User: The target is a DUF6894 domain-containing protein from Methylobacterium.

Target sequence: MCHTPCYLTDTDDGRIFVPGNPVSGFDCPRKARAAADRALGSMTTEVLPGGERHVLRAIVRDEADQVIYEAAVTFAGEWKIPIAA

Starting minibinder: SEEDEEFFNFILNRIKEFAEDVAKGDTEALYKLISIVVKNADELAKFADEYIFPFTADGKEWTLKIKLFSDGNFTLILEDSDYSVKLEYKRREN

The structures and all effects on binding are computed estimates, with no experimental test behind them.

How does Val85Ala, in the binder's fourth strand, alter the interaction with the target?

Advisor: The interaction is predicted to be enhanced. Val85 packs against the target's Gly77, whereas alanine only grazes Ala76 and Gly77. Elsewhere, the binder's Ile34 reaches target Val73 and its Asp42 forms a salt bridge with target Arg33, although its Asp82 leaves target Ile81. The smaller side chain may let the binder settle more closely. This mutant becomes the current lead.

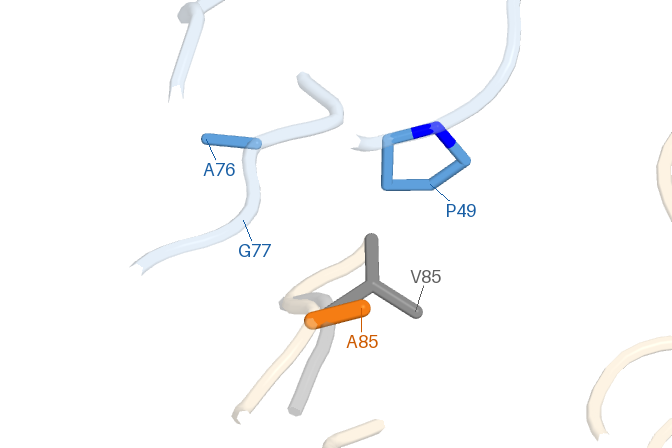
Val85Ala beside target Pro49, Ala76 and Gly77, with the old side chain gray, the new one orange and target residues blue. Throughout, dashed lines are the polar contacts of just the one model drawn; the discussion ignores those that don't recur across predictions.

User: How does Lys86Glu with Tyr89Leu, both in that strand, plus Asn94Glu at the C-terminus, look for binding?

Advisor: Poor; predicted binding deteriorates. Tyr89 hydrogen-bonds to the target's Asp37 and Tyr69 and rests on Ala71, while leucine makes only glancing contacts. Glu94 keeps its hold on target Ile68 but loses Val67, and position 86 retains its backbone hydrogen bond to target Ala76. Losing the ring at 89 is a plausible cost, though its effect is not isolated.

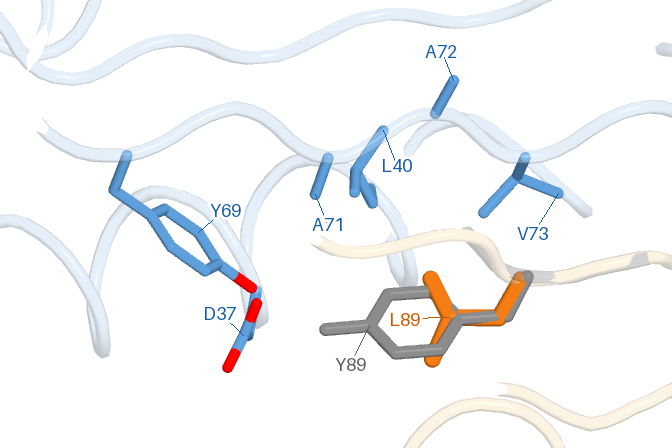
Tyr89Leu among target Asp37, Leu40, Tyr69, Ala71 and Val73.

User: What does Glu88Tyr, in the same strand, do to binding?

Advisor: Decline, the prediction says. The backbone hydrogen bond to target Thr74 survives, and the new ring packs on that threonine. However, the binder's second helix loses its contacts with target Val73, Asp37 and Arg33, suggesting that a local gain comes at the expense of the wider fit.

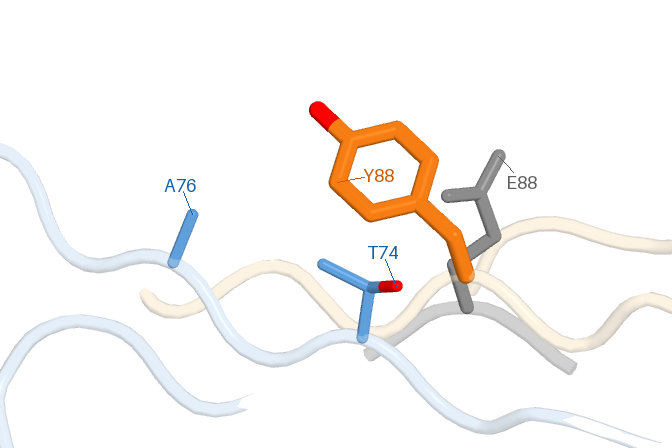
Glu88Tyr near target Thr74 and Ala76.

User: What is the impact on binding strength of Asp42Thr in the second helix, with Ser84Ala and Arg92Leu in the fourth strand?

Advisor: Predicted strength falls sharply, and the model cannot place the binder reliably. In the current lead, Asp42 and Arg92 form salt bridges with target Arg33 and Glu70, respectively, and Ser84 pairs with the backbone of target Glu78. Removing both charges may matter, but there are no trustworthy new contacts to check.

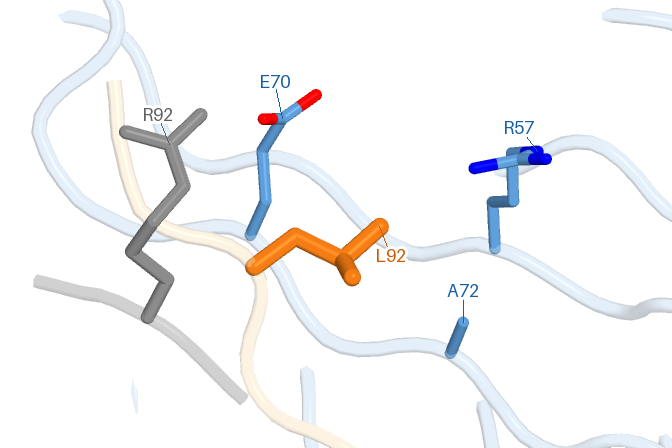
Arg92Leu with target Arg57, Glu70 and Ala72.

User: How do Ala85Gly, Tyr89Asp and Glu93Lys, all along the fourth strand, alter the interaction?

Advisor: It is predicted to be greatly diminished, with no dependable bound arrangement. Asp89 would put a negative charge near the target's Asp37, and Lys93 would turn a salt bridge with target Arg33 into a meeting of positive charges. Glycine also tends to destabilize strands. Any of these could contribute.

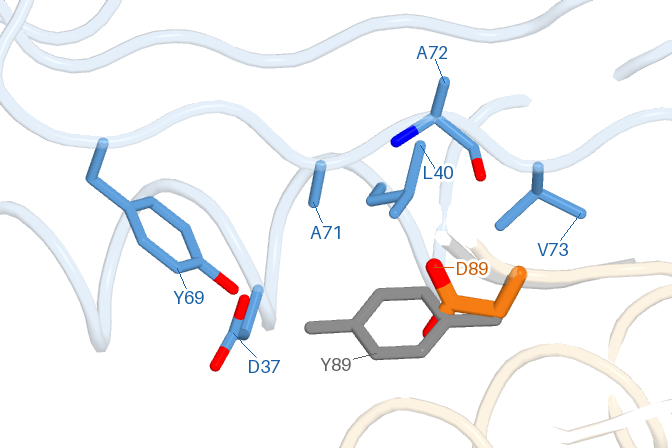
Tyr89Asp with target Asp37, Leu40, Tyr69, Ala71 and Val73.

User: How does Tyr31Phe in the second helix, with Glu93Ile near the end of the fourth strand, look?

Advisor: Promising: predicted binding improves. Tyr31 only brushes the target's helix, while phenylalanine packs on its Thr44 and Thr45. Ile93 gives up the salt bridge to target Arg33 but packs against that residue and Tyr69. Arg33 also loses its pairing with binder Asp42 and its unfavorable closeness to binder Arg91. Nonpolar packing seems to suit these sites, though the credit cannot be divided. The current lead takes both mutations.

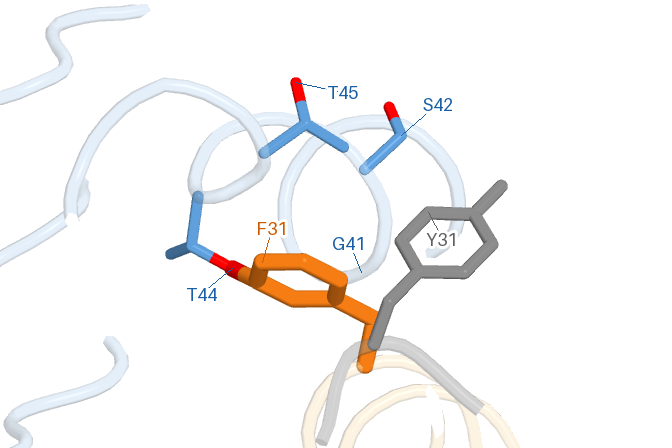
Tyr31Phe beside target Gly41, Ser42, Thr44 and Thr45.

User: What is the verdict on Glu79Lys in the third strand, Asp80Ser in the following loop and Arg91Phe in the fourth strand?

Advisor: Decline, as modelled. The charge reversal at binder position 79 removes a salt bridge to the target's Lys80, and serine loses the backbone hydrogen bond to that lysine. Phe91 packs on target Tyr69 and Ala71, as arginine does, while the binder's second helix shifts its contacts. The loosened hold on Lys80 is one possible cause.

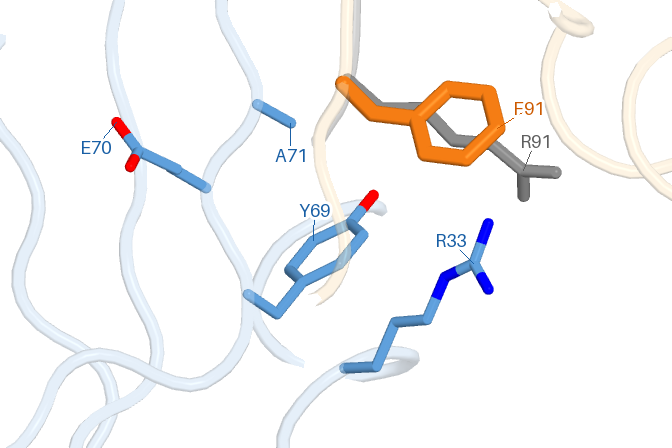
Arg91Phe with target Arg33, Tyr69, Glu70 and Ala71.

User: What impact does Lys39Val, in the second helix, have on binding strength?

Advisor: Predicted strength is essentially unaffected. Lys39 has no consistent partner on the target, and valine packs against target Arg38. That added contact apparently counts for little, and the current lead stays as it is.

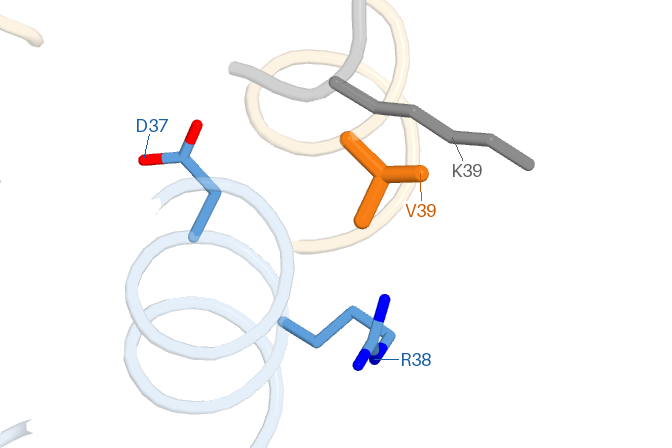
Lys39Val near target Asp37 and Arg38.

User: How does Asp82Tyr, in the loop before the fourth strand, alter the interaction?

Advisor: The modelled interaction is diminished. Both side chains pack on the target's Trp79, and the backbone hydrogen bond to target Lys80 remains, so the contacts do not explain the drop.

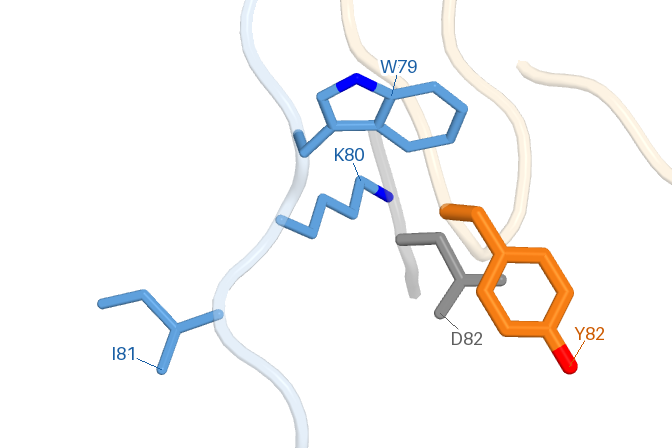
Asp82Tyr beside target Trp79, Lys80 and Ile81.

User: How does Ser81Pro in that loop, together with Tyr89Phe in the strand, look for binding?

Advisor: Poor; binding is expected to weaken. Pro81 loses serine's faint touch on target Lys80. Lacking a hydroxyl, Phe89 cannot hydrogen-bond to target Asp37 and Tyr69, and it moves from Ala71 to Val73, which the binder's Ile34 no longer reaches. In this setting, the new packing does not seem to repay the losses.

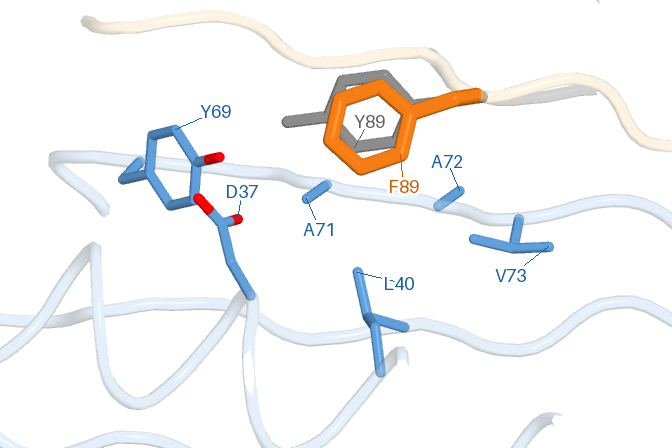
Tyr89Phe among target Asp37, Leu40, Tyr69, Ala71 and Val73.

User: Briefly, what follows from Val38Pro in the second helix, with Glu88Gln and Tyr89Lys in the fourth strand?

Advisor: A steep predicted decline. Pro38 loses valine's contact with target Asp37, and proline tends to disrupt helices. Lys89 lies against target Val73, bringing a charge to a nonpolar spot and giving up tyrosine's hydrogen bonds. Gln88 keeps the backbone bond to target Thr74. Positions 38 and 89 are both reasonable suspects.

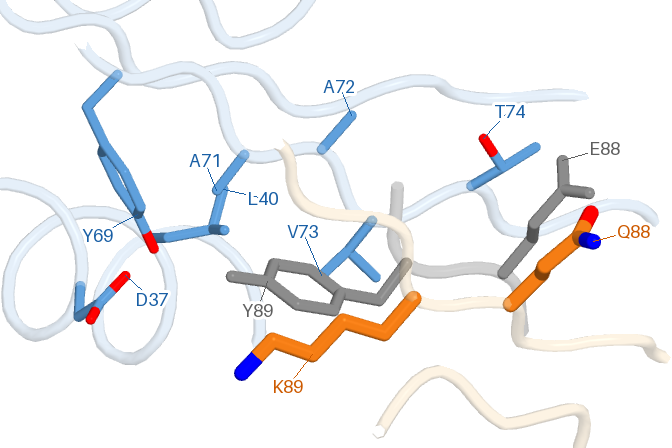
Tyr89Lys and Glu88Gln with target Asp37, Tyr69, Ala71, Val73 and Thr74.

User: What is the impact of Leu30Ala in the second helix, with Lys86Arg in the fourth strand?

Advisor: Computed binding strength is about the same. Leu30 packs on target Phe75, whereas alanine merely skims target Leu48. Arg86 preserves both the positive charge and the backbone bond to target Ala76. The leucine contact appears dispensable, unless the two changes offset each other. Neither is carried forward.

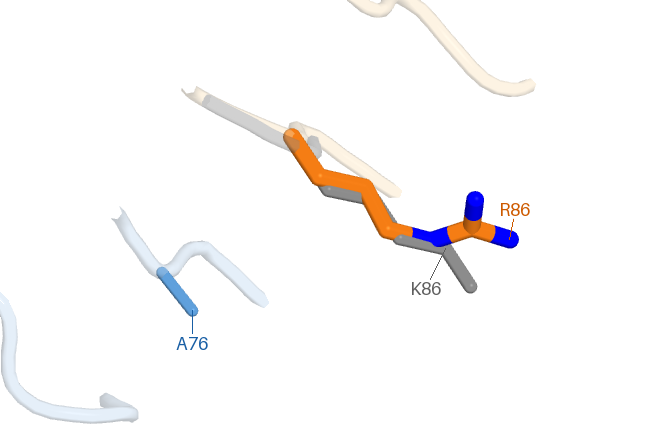
Lys86Arg next to target Ala76.

User: How do Ser84Ala, Glu88Met and Arg91Lys, all in the fourth strand, alter the interaction?

Advisor: It is greatly diminished in the prediction. Positions 84 and 88 keep their backbone bonds to target Glu78 and Thr74, and Lys91 still packs on target Tyr69 and Ala71. The binder's Leu87 gains packing on target Val73, while its Phe31 and Ile34 slip off target Thr44 and Val73. These shifts hardly account for so large a drop.

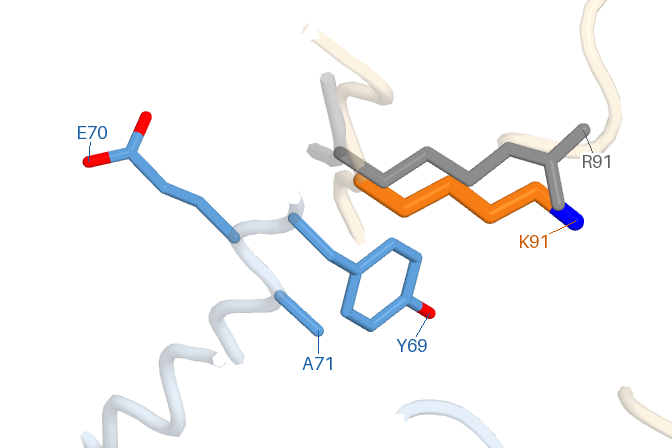
Arg91Lys with target Tyr69, Glu70 and Ala71.

User: How does Asp80Glu in the loop, with Leu87Glu and Lys90Gly in the fourth strand, look?

Advisor: Very poor; predicted binding deteriorates badly, and no convincing complex emerges. In the current lead, Asp80 and Lys90 make backbone hydrogen bonds to target Lys80 and Ala72, and Leu87 lies lightly against target Val73 and Thr74. Glu87 might bury a charge, and Gly90 might loosen the strand pairing, but neither is tested alone.

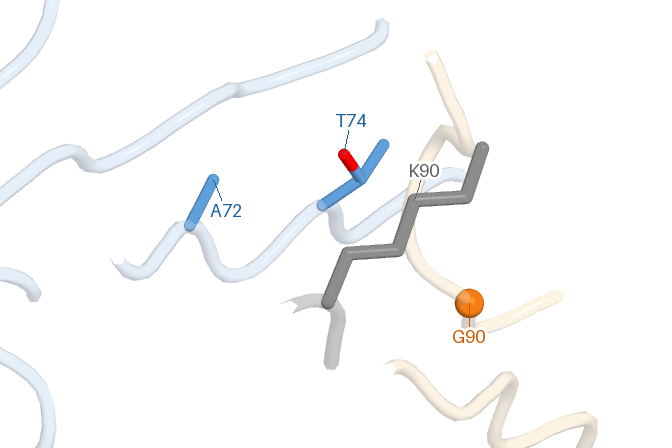
Lys90Gly near target Ala72 and Thr74, with the mutant laid onto the earlier design's pose.

User: What do Asp80Gly and Asp82Tyr in the loop, with Leu87Ala in the strand, do to binding?

Advisor: Improvement, by prediction. Gly80 and Tyr82 keep their backbone bonds to target Lys80, Tyr82 packs on target Trp79, and Ala87 sits lightly by target Thr74 and Phe75. The binder's Lys39 reaches target Arg38, while its Ile34 and Glu79 lose some packing. Since Asp82Tyr alone is unfavorable, its companions seem to matter: glycine may relax the loop, or alanine may ease the strand's fit. All three enter the current lead.

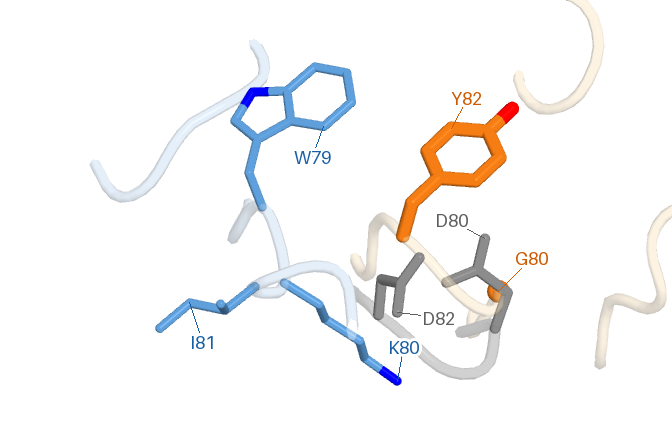
Asp82Tyr and Asp80Gly beside target Trp79, Lys80 and Ile81.

User: What impact does Arg91Lys have by itself?

Advisor: Predicted binding strength decreases. Lysine still packs on target Tyr69 and Ala71. Binder Tyr89 gains a contact with target Leu40, and binder Lys39 leaves target Arg38. The contacts give no clear cause, though arginine's broad, flat tip may suit this surface better.

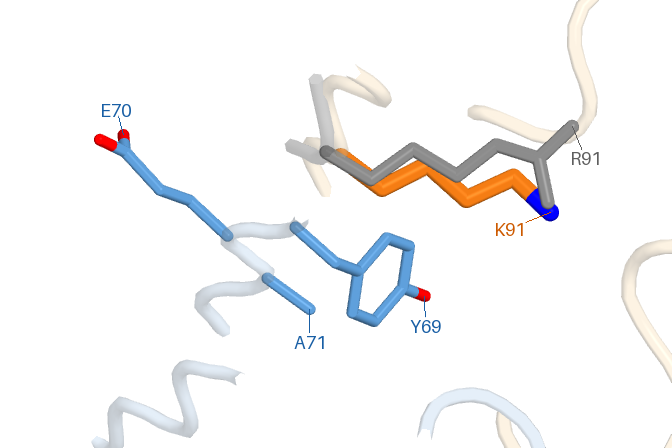
Arg91Lys beside target Tyr69, Glu70 and Ala71.

User: How do Leu30Ile in the second helix and Glu88Pro in the fourth strand alter the interaction?

Advisor: The interaction is expected to be diminished. Ile30 packs on target Phe75, which Leu30 no longer steadily touches in the current lead. Pro88 packs on target Thr74 and retains backbone bonding to it, while binder Lys39 loses target Arg38. Proline has no amide hydrogen and fits strands poorly, which may outweigh the extra packing.

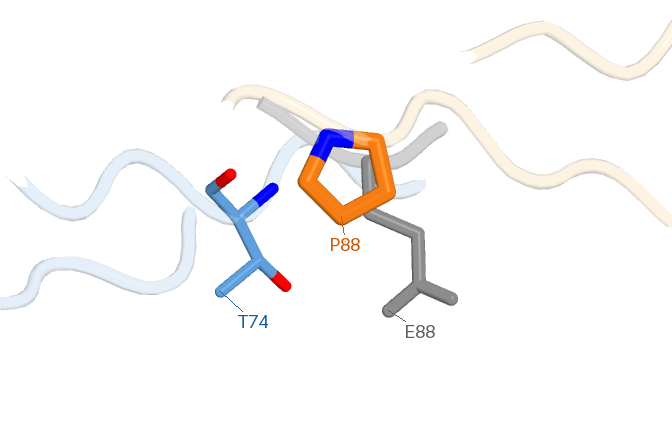
Glu88Pro next to target Thr74.

User: How does Ser81Pro in the loop, with Lys86His and Tyr89Phe in the strand, look for binding?

Advisor: Promising: modelled binding improves, making this the current lead. Phe89 trades tyrosine's hydrogen bonds for packing across target Ala71, Ala72 and Val73. The binder's Val38 gains target Gly41 and Val73, and its Lys39 moves from target Arg38 to Ser42. Pro81 still grazes target Lys80, and His86 keeps the backbone bond to target Ala76. Ser81Pro with Tyr89Phe fared worse earlier, so the difference presumably comes from His86, the intervening mutations at 80, 82 and 87, or both.

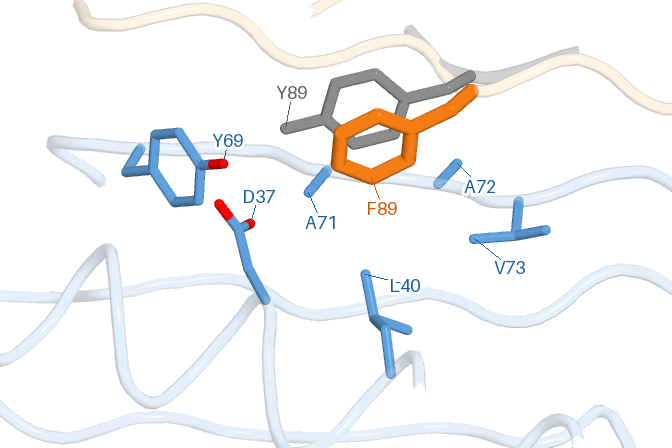
Tyr89Phe with target Asp37, Leu40, Tyr69, Ala71, Ala72 and Val73.

User: Which design is best overall?

Advisor: That last mutant, which is predicted to bind far better than the starting design, with a confidently modelled interface. It carries Tyr31Phe, Asp80Gly, Ser81Pro, Asp82Tyr, Val85Ala, Lys86His, Leu87Ala, Tyr89Phe and Glu93Ile.

Final sequence: SEEDEEFFNFILNRIKEFAEDVAKGDTEALFKLISIVVKNADELAKFADEYIFPFTADGKEWTLKIKLFSDGNFTLILEGPYYSAHAEFKRRIN

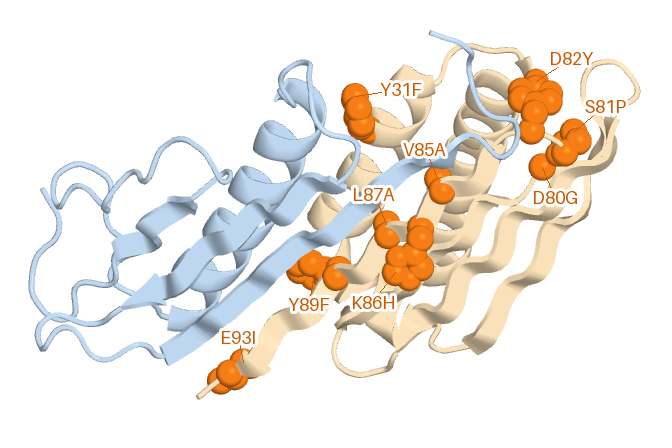
The final complex, with the target pale blue, the binder pale orange and side chains that differ from the start as orange spheres.

User: What does this target want from a binder?

Advisor: The predictions favor a strand paired along the target's own, with backbone hydrogen bonds from the binder's even positions 82 through 94 to the stretch from target Lys80 back to Ile68. Between these, they favor alanine at 85 and, in combination, at 87; aromatic rings at 83 and 89, against target Trp79 and the Ala71 to Val73 patch, respectively; and isoleucine at 93, against target Arg33 and Tyr69. Arginine is preferred to lysine at 91, where it finally forms a salt bridge with target Asp37. Binder Glu79 supplies another to target Lys80.

On the second helix, the models favor nonpolar side chains: Phe31 and Ile34 against target Thr44 and Phe75, and Val38 against target Leu40, Gly41 and Val73.

They disfavor tyrosine at 88. More tentatively, since these changes come in groups, they argue against charges at 87 or 89, glycine or proline within the pairing strand, proline in the helix, and removing the charges at 79 or 92. An added contact alone does not ensure better predicted binding, and Tyr82 and Phe89 appear in improved designs only with the right accompanying mutations.